Biochemist: The site on this DUF2383 domain-containing protein from Saprospirales is mostly helical, with aromatic and aliphatic side chains set among charged ones. How does a 72-residue minibinder cover the greasy parts while accommodating the charges?

The target sequence: MQNNEKLVQALNELVSINYDRVFGYEKAIEDVGSSDVDLRTLFNQYVSQSRKYVNELQQTIRGLGGEPVTDSTMRGKLFRVWMDFKATVMGKDRKSVLDSCAYGEEAALKAYDEALQTDAHLPDNIRVMIAEHKQTLKSAHHAIDAAARLQEVVDK

The starting binder: ESPAERFLRALAELDGSPESARELVRQNDELFRAPDDFAEQIALLKIAKGGPTPEEARRLRRVVERFERENQ

Backbone model:
Amino acid sequence: MQNNEKLVQALNELVSINYDRVFGYEKAIEDVGSSDVDLRTLFNQYVSQSRKYVNELQQTIRGLGGEPVTDSTMRGKLFRVWMDFKATVMGKDRKSVLDSCAYGEEAALKAYDEALQTDAHLPDNIRVMIAEHKQTLKSAHHAIDAAARLQEVVDK
Amino acid sequence: ESPAERFLRALAELDGSPESARELVRQNDELFRAPDDFAEQIALLKIAKGGPTPEEARRLRRVVERFERENQ
Repeated sequence: MQNNEKLVQALNELVSINYDRVFGYEKAIEDVGSSDVDLRTLFNQYVSQSRKYVNELQQTIRGLGGEPVTDSTMRGKLFRVWMDFKATVMGKDRKSVLDSCAYGEEAALKAYDEALQTDAHLPDNIRVMIAEHKQTLKSAHHAIDAAARLQEVVDK
Repeated sequence: ESPAERFLRALAELDGSPESARELVRQNDELFRAPDDFAEQIALLKIAKGGPTPEEARRLRRVVERFERENQ
């Protein structure tokens, strides 16, 4: 029987990263003002997106005979505690929220790149799934960066 | 001493005052936003030492709760 332990581990890292995205964007929704309807709508779309990816990845892991994780990364948990601490101590602002989202998207893209570079054999259907997730994350990162740049201009 | 070790020491010495909390943010925020170095080093240190201690978590949560009260 084929050894799937490395593939399951790689997919579980992507599950954890998508939980980080869900929790990170939920935090971002809390941190922007109620008048930031455009950002809250965008952030909610990304929450839904990552919840879908968690489900897809967990189903794939179960199909391989693996045990899917149900929690985010330690790094992401620490970063979210830091975000709360900073927001409480220094105050919230729209640019700071967008910068935190950009960090989260960069971490997620790095994790997806590492999964595509795994030493484990990737069946074609799994490689396509990971690549499709990554393309969507690249679009999200671009949108967040654009919003952050626009916010810099507005804040002058 | 590494930036991660300096941060953990400063966190353990935090006295609950608003100014010490603001200084901790000023000294470390940029490092927490560097994806490859600081936050990863802290995560690895916590893993190597068996996870974050309950005391470290409680200190940070108490500071957050105090500031939330003062801002209401």

Structural biologist: Every structure and binding change here comes from computation, and none from measurement. At the start, the binder's second helix makes most of the contacts. Its V25 and F32 lie against the target's W82, while its D29 hydrogen-bonds to that tryptophan and forms a salt bridge with target K86.

Biochemist: Predict what happens to target engagement if the binder takes N to G at position 28, P to V at position 35, F to D at position 38 and E to A at position 56.

Structural biologist: Probably stronger engagement, so this variant becomes the parent, the design we build on. In helix 2, G28 only grazes target W82, where the asparagine rested. Loop residue V35 keeps the backbone hydrogen bond to target R75 but leaves Y103. Binder position 38 has no lasting contact either way, and A56 just brushes target T88. Nearby, binder F32 gains contacts with target R75 and F79. Helix 2 may be settling differently, but no single mutation can take the credit.

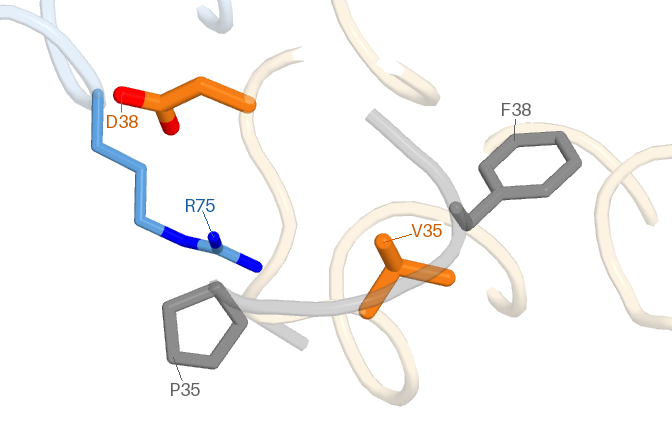
P to V at position 35 and F to D at position 38 near target R75, with the old binder overlaid on the new pose, old side chains gray, new ones orange and target residues blue. Throughout, dashed lines are the polar contacts of just the one model drawn; the description keeps to bonds found in a majority of the models.

Biochemist: Does binding get worse or better with F to A at position 7, D to F at position 36, P to S at position 52 and F to L at position 67?

Structural biologist: Worse, most likely, and the variant cannot be placed reliably on the target. In the parent, F7, P52 and F67 touch the target's W82, F85 and M74 respectively, while D36 skims R75. Shrinking several nonpolar contacts at once plausibly costs too much.

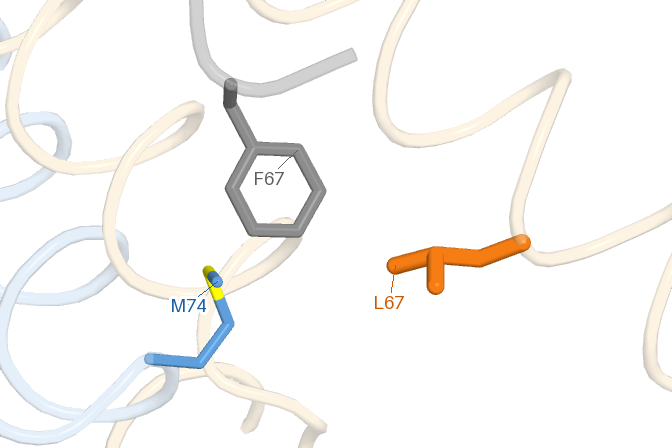
F to L at position 67 beside target M74, with the variant overlaid on the parent's pose.

Biochemist: Is L to K at position 24 bad news for binding?

Structural biologist: Yes, very bad news in the prediction, with no dependable binding arrangement. The parent's L24, in helix 2, sits against target F85. Lysine presumably brings a charge to a place that needs a nonpolar side chain, where shedding its water would be expensive.

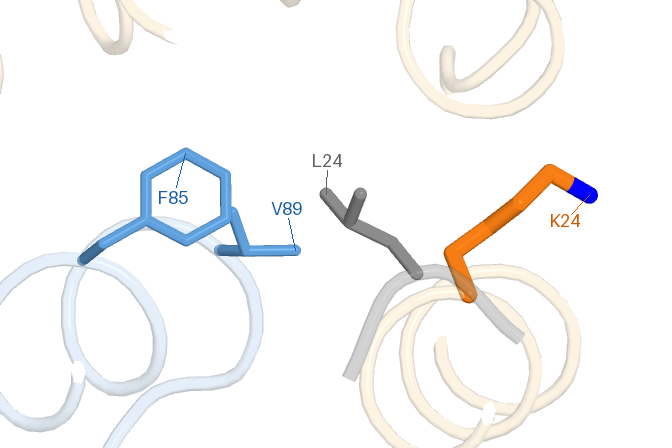
L to K at position 24 near target F85 and V89.

Biochemist: Say we engineered L to A at position 14, G to F at position 28, V to I at position 63 and F to Y at position 67. Gain, loss or no real change?

Structural biologist: A predicted loss, and the placement becomes uncertain. In helix 4, the parent's V63 and F67 meet target V81 and M74, while its L14 has no regular partner. A ring at position 28 could crowd target W82, though any of the mutations might be responsible.

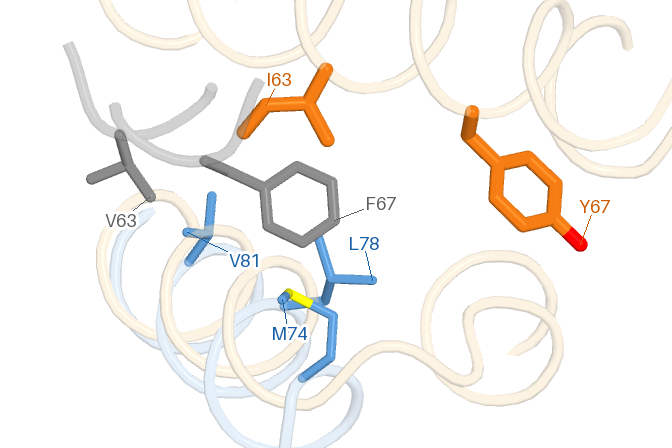
F to Y at position 67 and V to I at position 63 near target M74, L78 and V81, overlaid on the parent's pose.

Biochemist: Is a variant with R to A at position 22, V to F at position 25, Q to E at position 27 and G to F at position 28 a downgrade from the parent?

Structural biologist: Yes, a steep predicted downgrade, with no trustworthy complex to inspect. All lie in helix 2. The parent's R22 and V25 touch target M90, with V25 also meeting K86, while its Q27 makes no consistent contact. Two new rings on this face may keep the helix from seating.

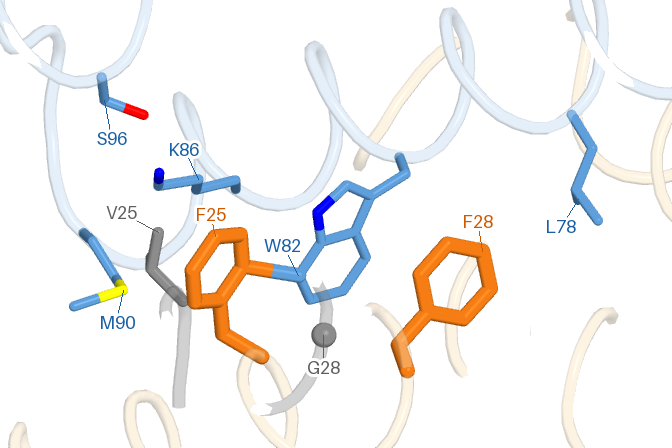
V to F at position 25 and G to F at position 28 near target W82, K86 and M90.

Biochemist: Would P to L at position 3, R to Y at position 33 and Q to L at position 41 strengthen or weaken binding?

Structural biologist: They are predicted to strengthen it, and this is the new parent. Binder position 3 stays clear of the target. Y33 lies on target Y103 as the arginine did, but gives up the salt bridge to E106. In helix 3, L41 replaces glutamine against target L78, and binder D38 now touches that leucine too. Pairing two leucines looks favorable, although this variant does not isolate the effect.

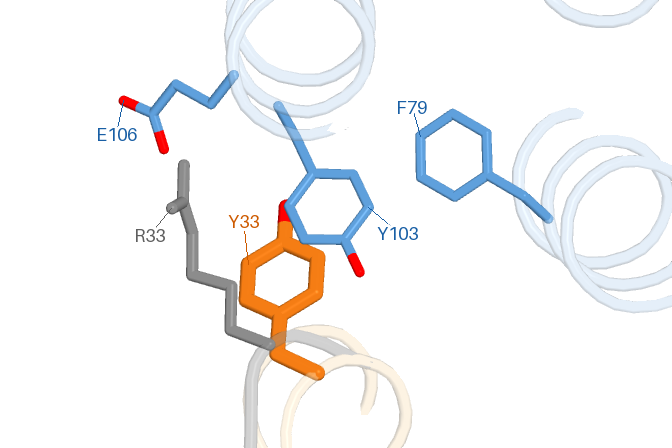
R to Y at position 33 near target F79, Y103 and E106.

Biochemist: Predict the consequence of V to H at position 35, R to Y at position 59 and F to W at position 67.

Structural biologist: Probably weaker engagement. H35 keeps the backbone bond to target R75, but helix 4 suffers. The parent's R59 pairs with target D84 and hydrogen-bonds to T88, and its F67 nestles among target M74, K77, L78 and V81. Neither replacement holds a lasting contact, which probably explains the decline.

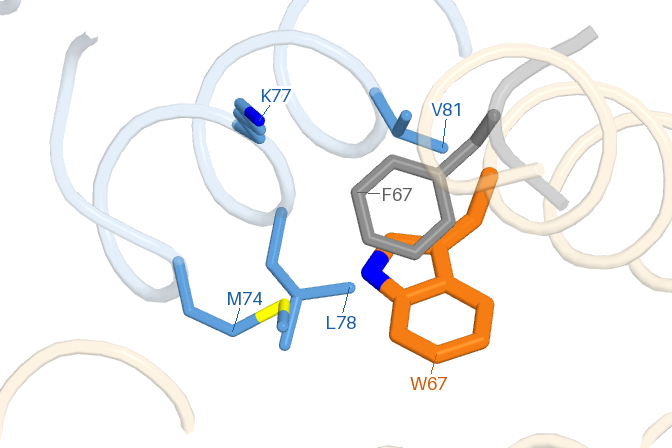
F to W at position 67 near target M74, K77, L78 and V81.

Biochemist: Is binding worse or better with K to H at position 49?

Structural biologist: Most likely neither, so the parent stays. At this helix 3 position, neither residue engages the target consistently. Some contacts elsewhere lapse, including binder R59's hydrogen bond to target T88, without evident cost.

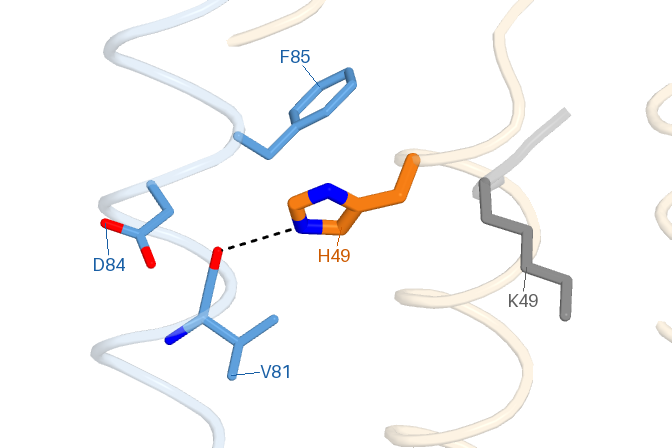
K to H at position 49 near target V81, D84 and F85.

Biochemist: Are R to K at position 22, G to I at position 28 and A to H at position 56 bad news?

Structural biologist: Yes, the prediction is for weaker binding. K22 still touches target M90, I28 now presses on W82, and H56 reaches F85 and V89 and hydrogen-bonds to T88. But the binder shifts, pulling its F7 off target W82 and its L24 off F85. The added bulk seems to buy new contacts at the expense of established ones.

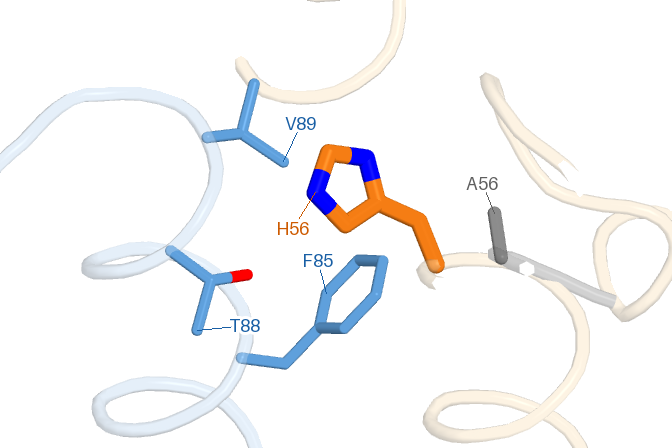
A to H at position 56 near target F85, T88 and V89, with the old binder overlaid on the new pose.

Biochemist: Say we put in E to F at position 40. Gain, loss or no real change?

Structural biologist: No real change is predicted, and we keep the parent. Neither side chain at this helix 3 position reaches the target, so the ring has nothing there to cover.

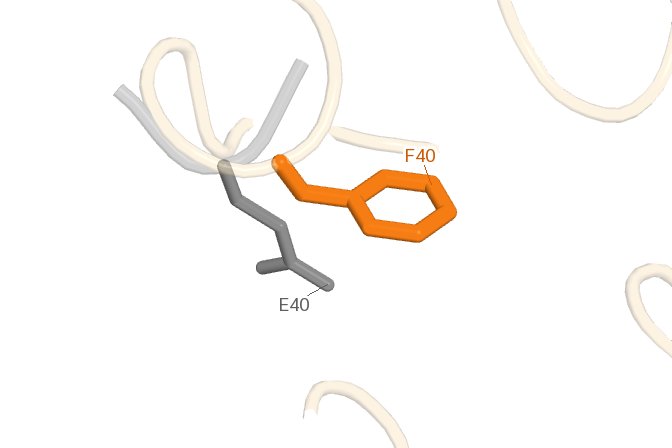
E to F at position 40, with no target residue close enough to draw.

Biochemist: Should R to F at position 22, D to S at position 29, E to Q at position 55 and F to W at position 67 count as a downgrade?

Structural biologist: Yes, a severe one by prediction, with no credible placement. Serine cannot reproduce D29's salt bridge to target K86, and may be too short to reach W82. The binder's contacts from R22 to target M90 and from F67 to the patch around M74 are also at risk, whereas E55 only grazes target T88. The blame cannot be apportioned.

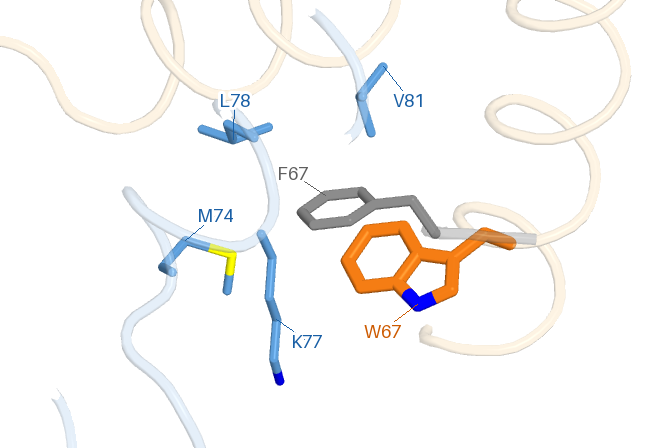
F to W at position 67 near target M74, K77, L78 and V81, overlaid on the parent's pose.

Biochemist: Does A to L at position 21 strengthen or weaken binding?

Structural biologist: It is predicted to weaken it. The alanine in helix 2 lightly touches target V89 and M90, and leucine makes fuller contact with V89. Meanwhile binder D38 leaves target M74 and binder R59 loses its bond to T88, but those also lapse in a neutral variant. The contacts offer no clear explanation.

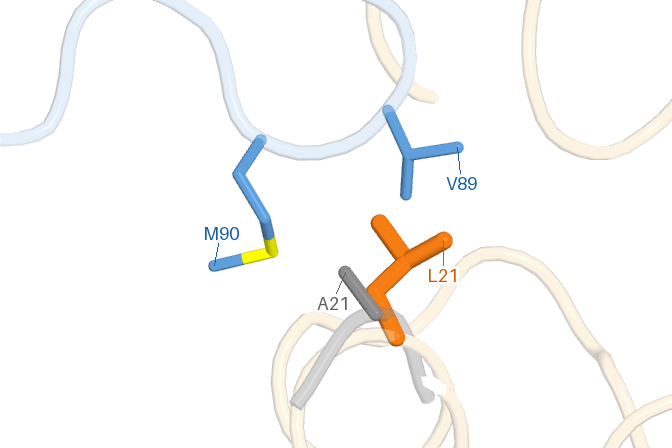
A to L at position 21 beside target V89 and M90.

Biochemist: Predict the effect of I to A at position 42.

Structural biologist: Probably no change in engagement, and the parent stands. Alanine still touches target L78 from helix 3, so the larger side chain seems dispensable.

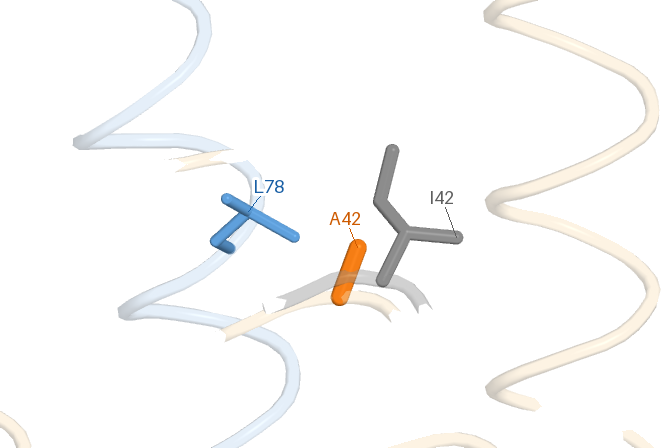
I to A at position 42 beside target L78.

Biochemist: Worse or better with Y to R at position 33?

Structural biologist: Better, most likely, and it becomes the parent. Arginine keeps the contact with target Y103 and restores the salt bridge to E106, apparently suiting both the ring and the acid. This suggests that the earlier gain came from L3, L41 or both, despite the tyrosine.

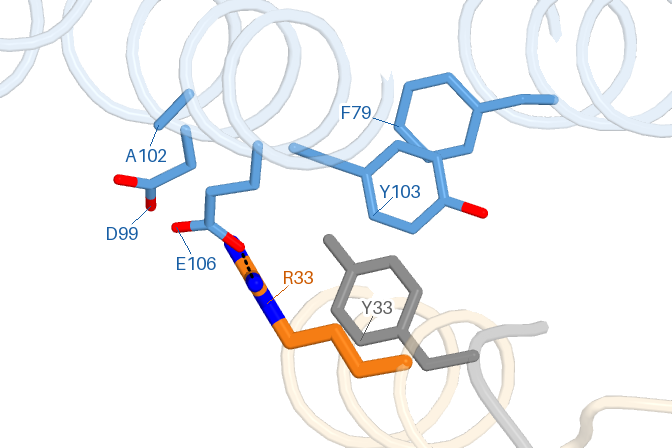
Y to R at position 33 near target F79, Y103 and E106.

Biochemist: Is it bad news to combine L to I at position 11, D to F at position 29 and R to M at position 59?

Structural biologist: Yes, a large loss is predicted. F29 lies against target F79, W82 and K86 and removes a like charge near D99, but forfeits the hydrogen bond and salt bridge. I11 loses a faint touch on target F85, while M59 gains contact with that ring. I suspect the missing polar bonds, though the mutations are not separated.

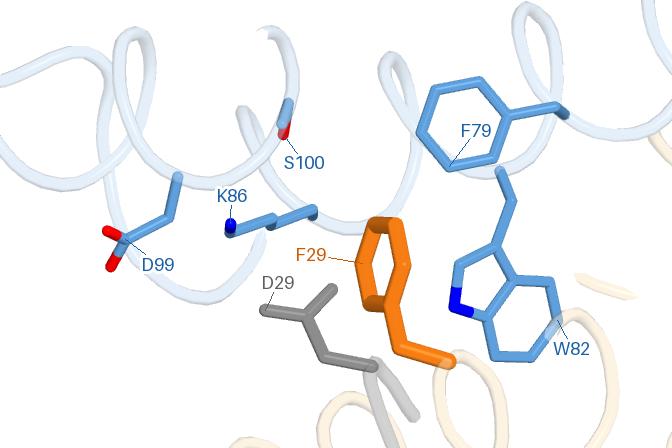
D to F at position 29 near target F79, W82, K86 and D99.

Biochemist: Say we engineered K to H at position 49 into the current parent. Gain, loss or no real change?

Structural biologist: A predicted gain, and we carry it forward. Histidine now rests on target F85, which lysine does not engage. Binder L60 gains contact with target V81, and binder R59 pairs with D84, despite approaching the positive K27. This mutation was neutral with Y33, so its value may depend on how the rest of the binder sits.

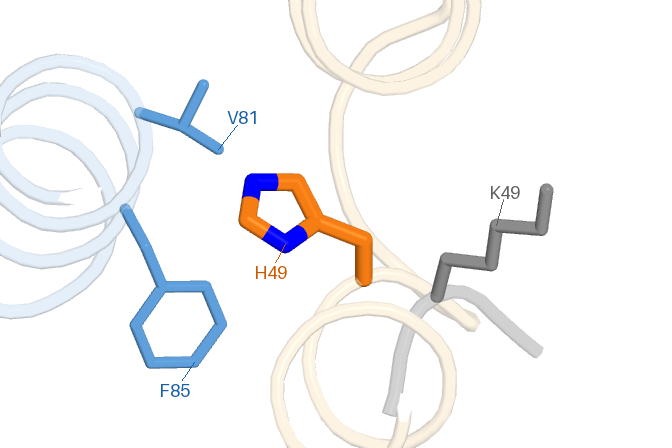
K to H at position 49 near target V81 and F85, with the old binder overlaid on the new pose.

Biochemist: Is a variant with A to G at position 21, D to E at position 29, D to G at position 36 and L to A at position 45 a downgrade?

Structural biologist: Yes, a major predicted downgrade, with no reliable pose. The parent's A21 touches target V89, its D36 backbone bonds to R75, and its L45 spans L78, V81 and W82. Alanine would cover less, and glycines could loosen the backbone. Glutamate keeps D29's charge, but its extra length may spoil the geometry.

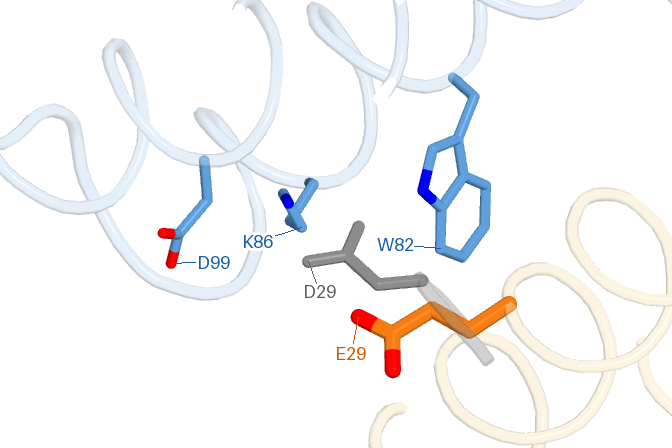
D to E at position 29 near target W82, K86 and D99.

Biochemist: Which design comes out best?

Structural biologist: The last parent, which is predicted to bind far better than the start, with a confidently modelled interface. It carries L3, G28, V35, D38, L41, H49 and A56.

Its sequence: ESLAERFLRALAELDGSPESARELVRQGDELFRAVDDDAELIALLKIAHGGPTPEAARRLRRVVERFERENQ

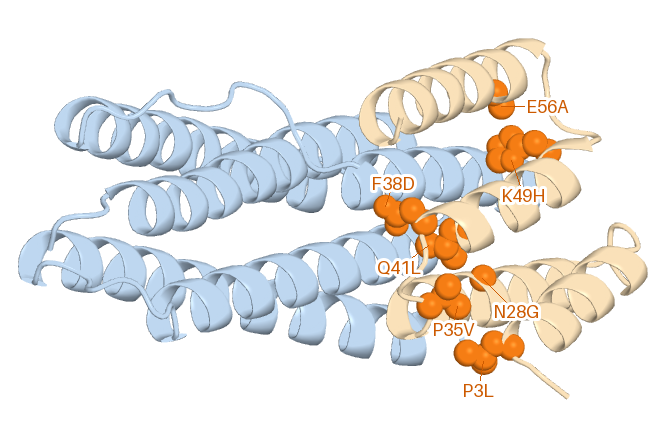
The whole final complex, with the target pale blue, the binder pale orange and side chains that differ from the start as orange spheres.

Biochemist: What does this target want from a binder?

Structural biologist: The predictions favor nonpolar cover over its L78, V81, W82 and F85, supplied by the binder's F7, L24, F32 and L45, with H49 also on F85 and binder F67 on target M74. Around that, they favor matched polar partners: binder R33 for target Y103 and E106, a short acid at position 29 for W82 and K86, and loop backbone bonds to R75.

Single mutations argue against lysine at binder position 24 and leucine at position 21, and show no benefit from a ring at position 40. Combined mutations suggest, less firmly, keeping position 28 small and leaving D29 and F67 alone. A larger side chain that touches more of the target does not necessarily improve predicted binding.